# Mutating a minibinder against a putative 2'-deoxynucleoside 5'-phosphate N-hydrolase 1

The target is putative 2'-deoxynucleoside 5'-phosphate N-hydrolase 1, from Eumetazoa.

Target sequence: MSFKIYFAGSIRGGRQDAALYERIIKQLQQYGHVFTEHVGNPDLEKGEVDTTDKQIHDRDMNWMQESDVLVAECTQPSLGVGYEIGQAFALNKKILCLFRPDSGKSLSAMIRGAENGTSFVVKDYKEGDIPDLLKNFFSNL

Starting binder sequence: QLTDKEVYALNDEMVDADQEAEEARQNGDRKAQKKAESRLKSAKSKLKKAARQGSKKAGLYLFLFR

Every structure and outcome here is a computed prediction, with no measured affinity behind it.

## Contacts from the three helices

What does R52→A + F63→S do? Binder R52, in helix 2, rests on target V49, and F63, in helix 3, lies against target T36, V39 and W63.

Prediction: The pair is neutral, so the starting binder remains the working design. A52 touches target E45, while S63 has no lasting contact. Binder R66 gains backbone hydrogen bonds to target S10 and S78, which may offset the lost ring.

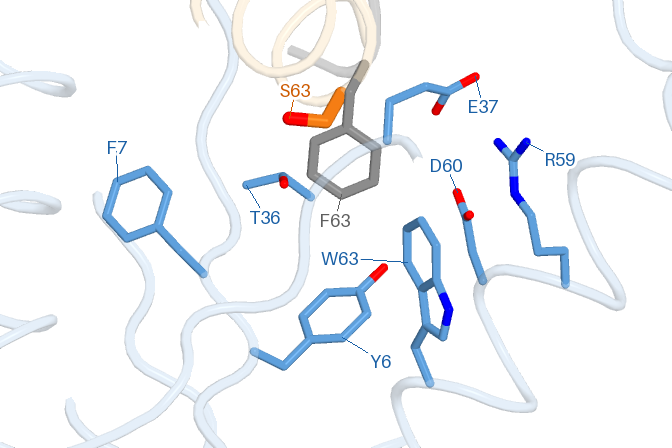
F63→S near target T36 and W63, with the old side chain gray, the new one orange and target residues blue. In every panel, a dashed line is a polar contact in that particular model; a bond that most other predictions lack is treated as absent in the text.

How does N11→L fare in helix 1, where the asparagine only grazes target I11 and A18?

Prediction: It is expected to help, and joins the working design. Leucine packs against target I11 and R15, probably offering a better nonpolar surface than the amide did. The gain comes even though binder D16 loses its salt bridge to target R15.

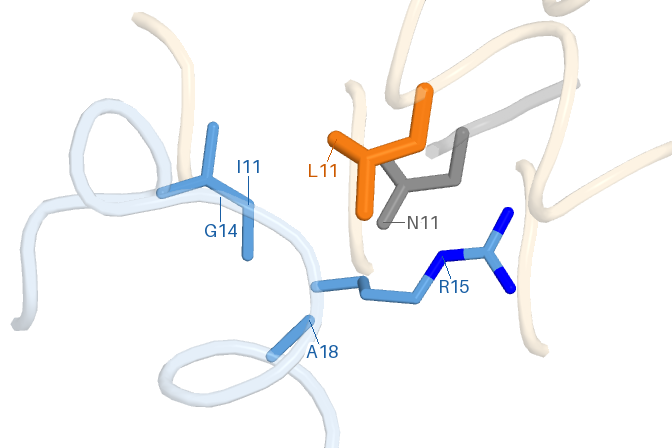
N11→L beside target I11, R15 and A18.

## Helix 3 and the pocket around position 64

What about Y61→D + L64→W? Binder Y61 contacts target A18 and hydrogen-bonds to E22, while L64 sits among target F7, G9, I11 and Y21.

Prediction: This mutant underperforms badly in silico. No reliable bound arrangement emerges, so there are no new contacts to read. Aspartate could repel target E22, and tryptophan could overfill the pocket.

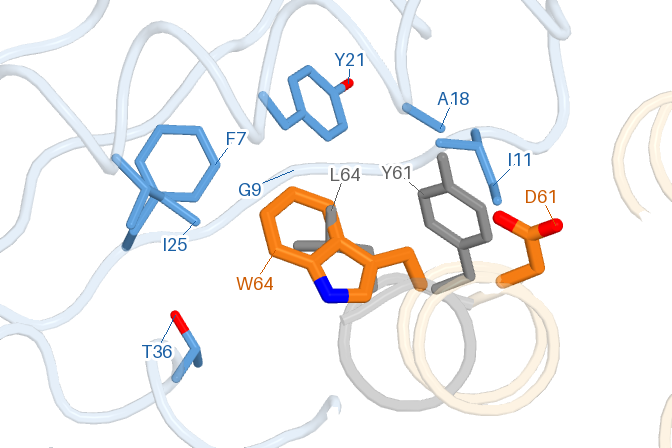
Y61→D + L64→W with target F7, I11, A18 and Y21.

What happens with L11→V + L64→A? Both binder leucines touch target I11, with L11 also meeting R15 and L64 meeting F7, G9 and Y21.

Prediction: The pair is strongly deleterious. Of those target partners, V11 keeps only R15 and A64 only I11, to which it also makes a backbone hydrogen bond. Lost nonpolar packing is the likely cost, at either position or both.

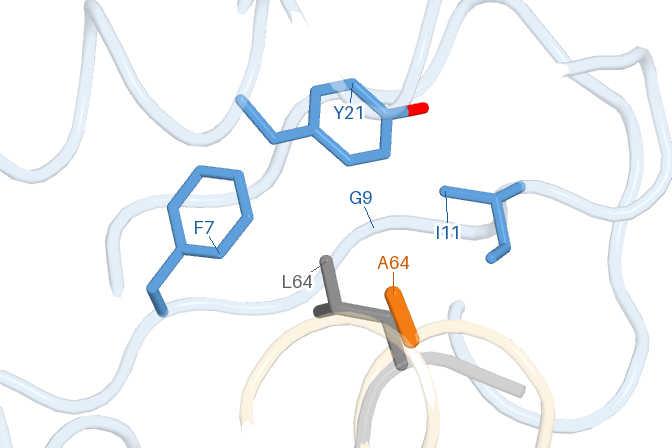
L64→A among target F7, G9, I11 and Y21.

How does L64→I alone do, in that same pocket of target F7, G9, I11 and Y21?

Prediction: It is expected to hurt severely, and the complex can no longer be modelled with confidence. Isoleucine matches leucine in size but branches closer to the backbone, suggesting that shape matters here as well as hydrophobicity.

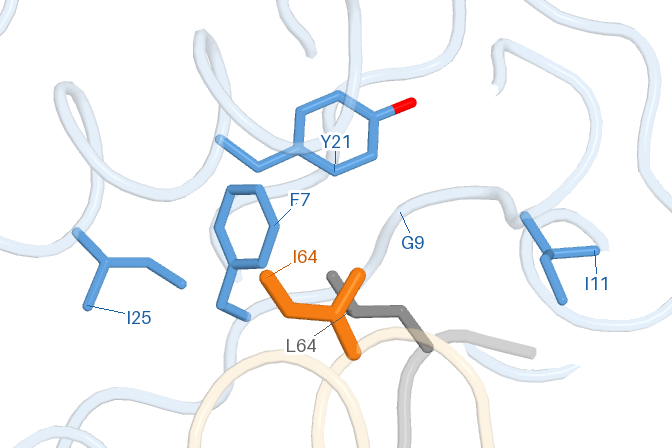
L64→I with target F7, I11, Y21 and I25.

And A51→S + L64→I? This combines the same change in the pocket with one in helix 2, where binder A51 just brushes target G40.

Prediction: Again the mutant falls far below the working design, with no dependable placement on the target. L64→I does that unaided, so we learn little about the serine.

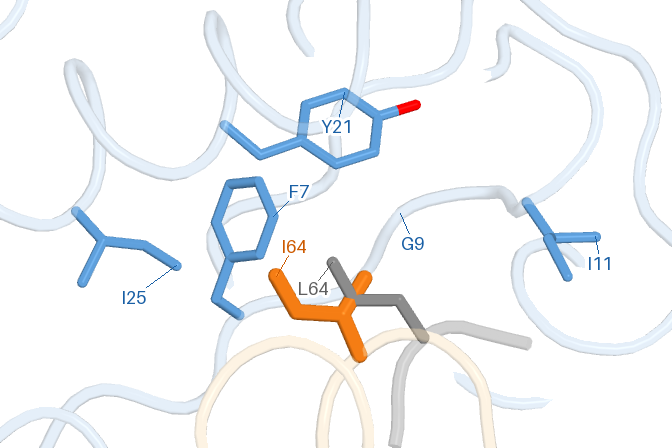
L64→I, from the double mutant, near target F7, I11 and Y21.

## The C-terminal tail and helix 1

What follows from L60→Y + R66→E? Binder L60 touches target E22, I25 and T36. The terminal R66 contacts target I56, hydrogen-bonds to Y6 and forms salt bridges with D60 and E84, close to the target's positive R59.

Prediction: The combination is deleterious. Y60 retains only target T36, and E66 only I56. A negative charge is plausibly a poor match for two acidic neighbors, although the reduced packing at binder position 60 could also contribute.

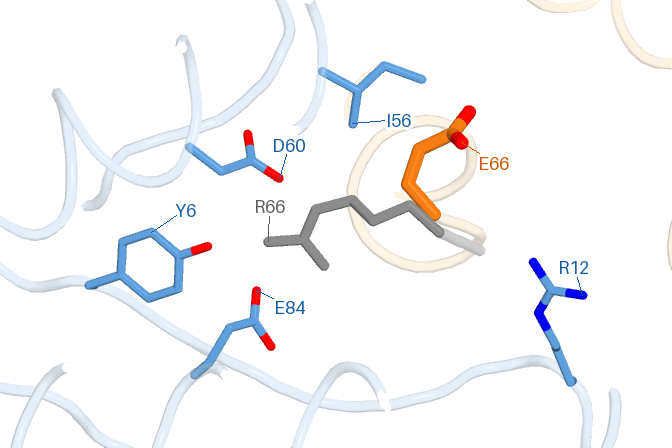
R66→E near target Y6, I56, D60 and E84.

How about A9→D + R66→K? Binder A9 hardly reaches target R15, while R66 bridges target D60 and E84.

Prediction: This mutant outperforms the working design in silico, and both mutations are carried forward. D9 forms a salt bridge with target R15. K66 keeps both bridges and the hydrogen bond to target Y6, without the close approach to R59. An added attraction and an eased repulsion are both reasonable explanations.

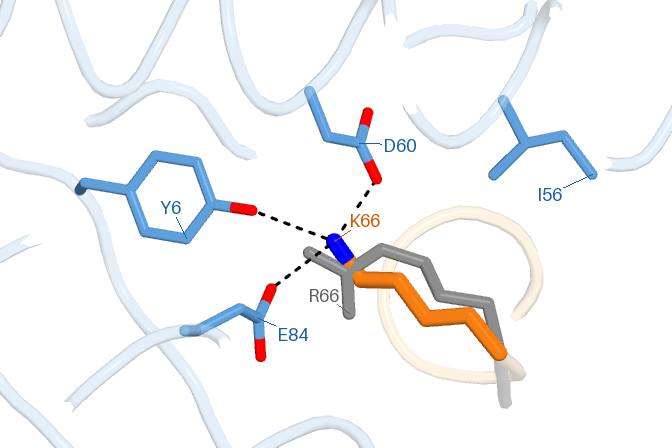
R66→K with target Y6, D60 and E84.

What does L11→I + K66→R bring? Binder L11 lies on target I11 and R15, and K66 pairs with target D60 and E84.

Prediction: It is expected to hurt a great deal. The isoleucine touches target I11 and G14 but misses R15, and the arginine again sits near target R59. Binder F61's predecessor in this design, Y61, also stops packing on target E22. Either mutation could be responsible.

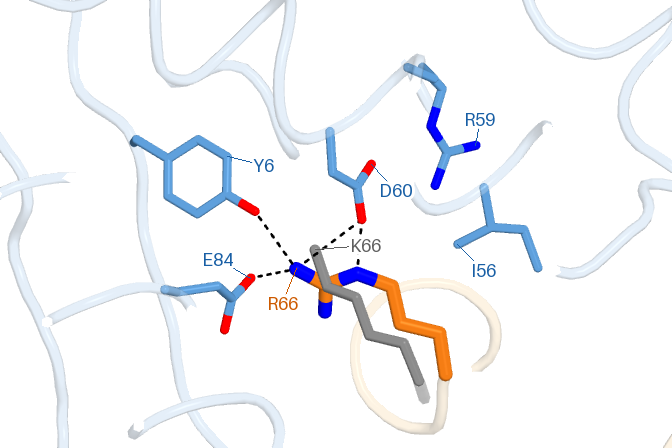
K66→R among target Y6, R59, D60 and E84.

What if L11→N is made alone, replacing the binder's leucine against target I11 and R15 with the original residue?

Prediction: The reversion is deleterious. Asparagine once more only skims target I11 and A18. The comparison now favors leucine in two backgrounds, probably because of its fuller packing.

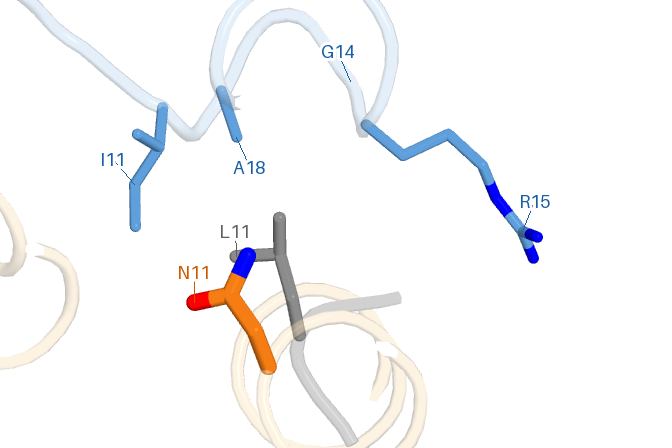
L11→N near target I11, R15 and A18.

## Around the target loop at I11 and R12

How does G59→S + F65→L turn out? Binder G59, in helix 3, makes faint contact with target H38 and V39, and F65, in the tail, covers target I11 and R12.

Prediction: The mutant underperforms in silico. S59 packs on target V39 and hydrogen-bonds to its backbone, but L65 reaches only target I11. Losing contact with R12 may outweigh the new bond, though the two mutations cannot be separated.

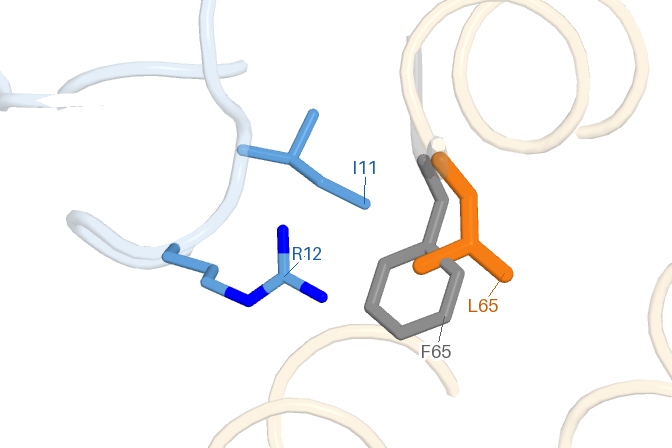
F65→L beside target I11 and R12.

What is the effect of V15→E, in helix 1, where the binder's valine leans on target I11 and R12?

Prediction: It is strongly deleterious. Glutamate touches only target G14 and forms no salt bridge with the nearby arginines. The mutation probably trades useful nonpolar contact for an unpaired charge.

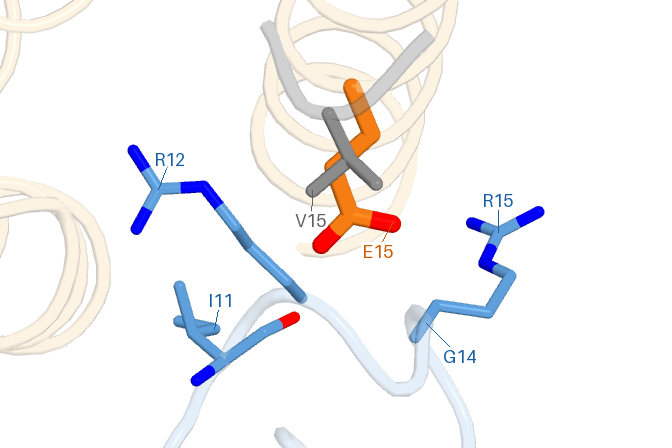
V15→E with target I11, R12, G14 and R15.

Where does Y8→E + F65→I land? Binder Y8, in helix 1, rests against target R15, and F65 against target I11 and R12.

Prediction: The pair makes little difference and is not kept. E8 gains a salt bridge and a backbone hydrogen bond with target R15. I65 packs on target I11 and makes a backbone hydrogen bond with R12. These polar gains may balance the loss of aromatic packing.

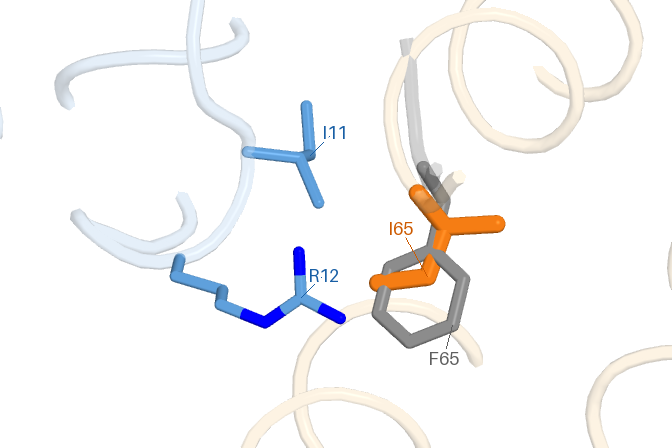
F65→I next to target I11 and R12.

And Y61→F + F65→W? Binder Y61 packs on target A18 and E22, hydrogen-bonding to the latter, while F65 lies over target I11 and R12.

Prediction: This pair is expected to help substantially, and both mutations enter the working design. F61 gives up the hydrogen bond but adds target I11 to its contacts. W65 meets the same partners as before with a larger ring, and binder Y8 now reaches target A19. Fuller burial of target I11 could explain the gain, but neither mutation is tested alone.

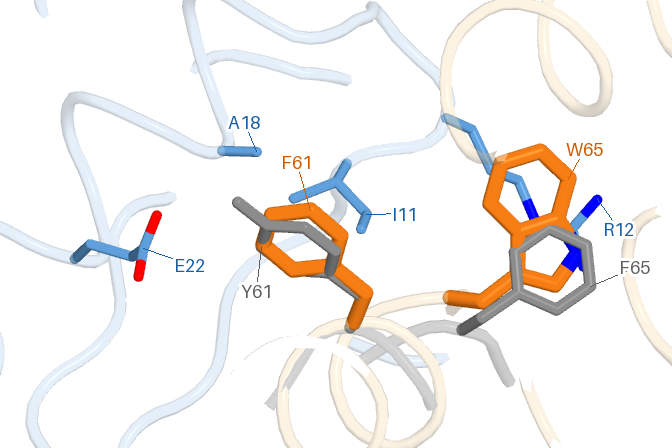
Y61→F + F65→W with target I11, R12, A18 and E22.

## Positions 8, 63 and 64

What does Y8→H do? Binder Y8 now packs on target R15 and A19, and hydrogen-bonds to E22 and the backbone of A19.

Prediction: It is deleterious. Histidine keeps only the contact with target R15. It likely lacks the reach for tyrosine's hydrogen bonds and, unlike the glutamate tried earlier, offers no salt bridge in exchange.

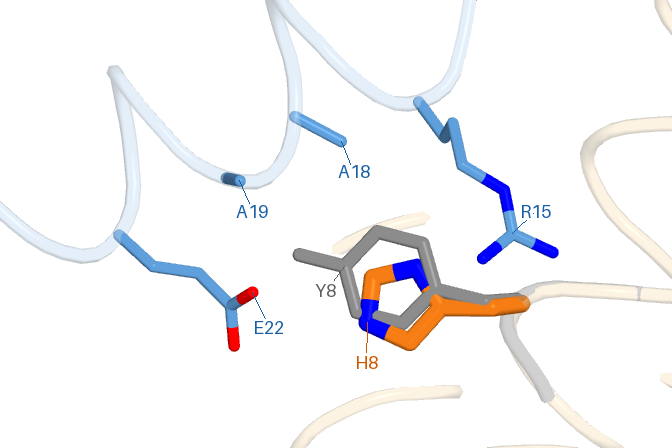
Y8→H near target R15, A19 and E22.

How does F63→Y compare, given that the binder's ring now sits against target Y6, T36, D60 and W63?

Prediction: It is neutral, and phenylalanine stays. Tyrosine preserves the packing and adds hydrogen bonds to target Y6 and the backbone of F7. These may only repay the cost of taking a hydroxyl out of water.

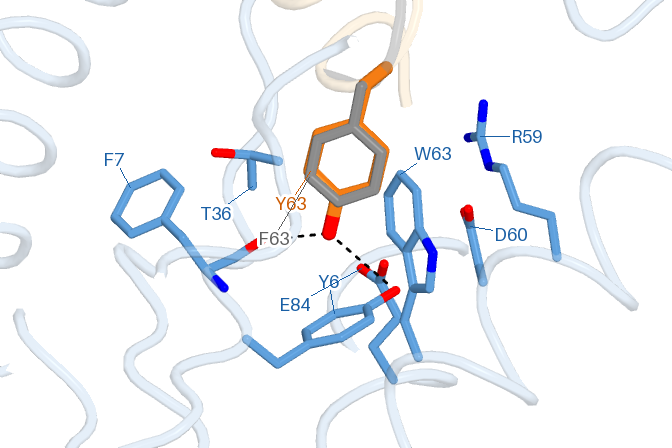
F63→Y among target Y6, F7, T36, D60 and W63.

What about L64→R? The binder's leucine contacts target F7, I11 and Y21, and shares a backbone hydrogen bond with I11.

Prediction: The mutant underperforms by a wide margin in silico. Arginine keeps the backbone bond and adds a hydrogen bond to target T36, but loses target Y21. Binder Y8 also loses its hold on target A19 and E22. A long, charged side chain seems ill suited to a pocket that fits leucine.

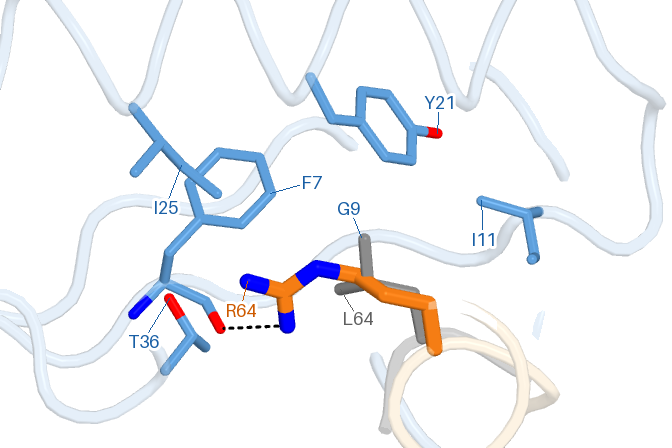
L64→R with target F7, I11, Y21 and T36.

What comes of D12→A + F63→V? Binder D12 forms a salt bridge with target R15, and F63 touches target Y6, T36, D60 and W63.

Prediction: It is expected to hurt. A12 has no persistent contact, and V63 touches just target E37 and W63. Since serine at binder position 63 was tolerated in an earlier pair, the lost bridge is a plausible culprit, but the backgrounds differ and neither mutation is isolated.

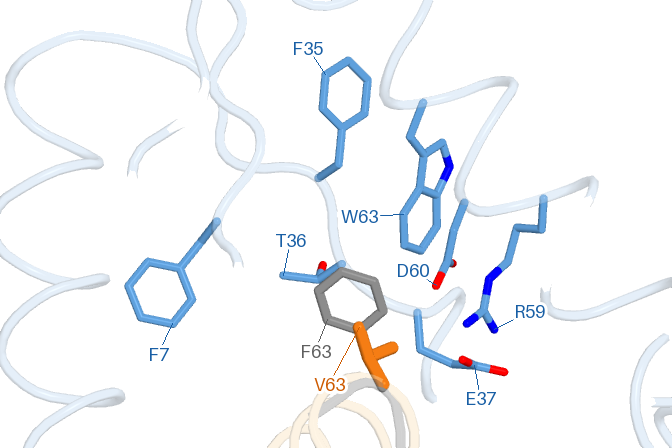
F63→V near target T36, E37 and W63.

## What this target wants

The best design carries A9→D + N11→L + Y61→F + F65→W + R66→K. It far outperforms the starting binder in silico, and its interface is modelled with confidence.

Final binder sequence: QLTDKEVYDLLDEMVDADQEAEEARQNGDRKAQKKAESRLKSAKSKLKKAARQGSKKAGLFLFLWK

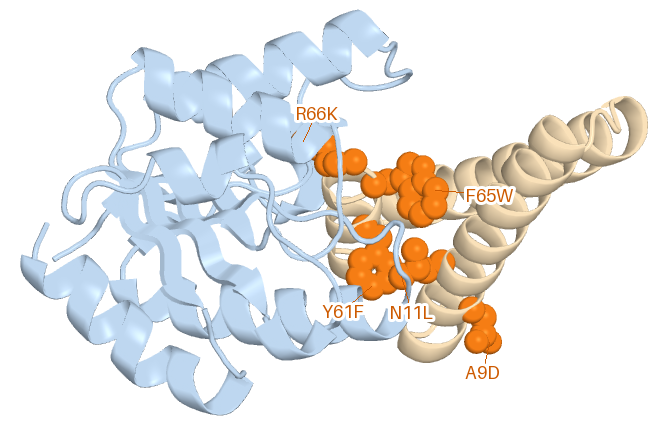
The whole final complex, with the target pale blue, the binder pale orange and side chains that differ from the start as orange spheres.

The predictions favor a nonpolar cluster around target I11. Its clearest requirement is leucine at binder position 64, against target F7 and Y21: every mutant that replaces it fares much worse, even with isoleucine. Leucine is also preferred at position 11, and valine over glutamate at 15. Phenylalanine at 61 and tryptophan at 65 are favored as a pair.

Around that cluster, the best model matches charges. Binder D9 and D12 pair with target R15, D18 with target R12, K57 with target E22, and K66 with target D60 and E84, although none of these bridges is tested alone. Tyrosine suits binder position 8, where it reaches target A19 and E22, and position 63 accepts phenylalanine or tyrosine.

The predictions argue against putting charges into the nonpolar cluster or trimming its side chains, and probably against an acid at binder position 66. They also caution against relying on extra hydrogen bonds, which do not by themselves make a better design here.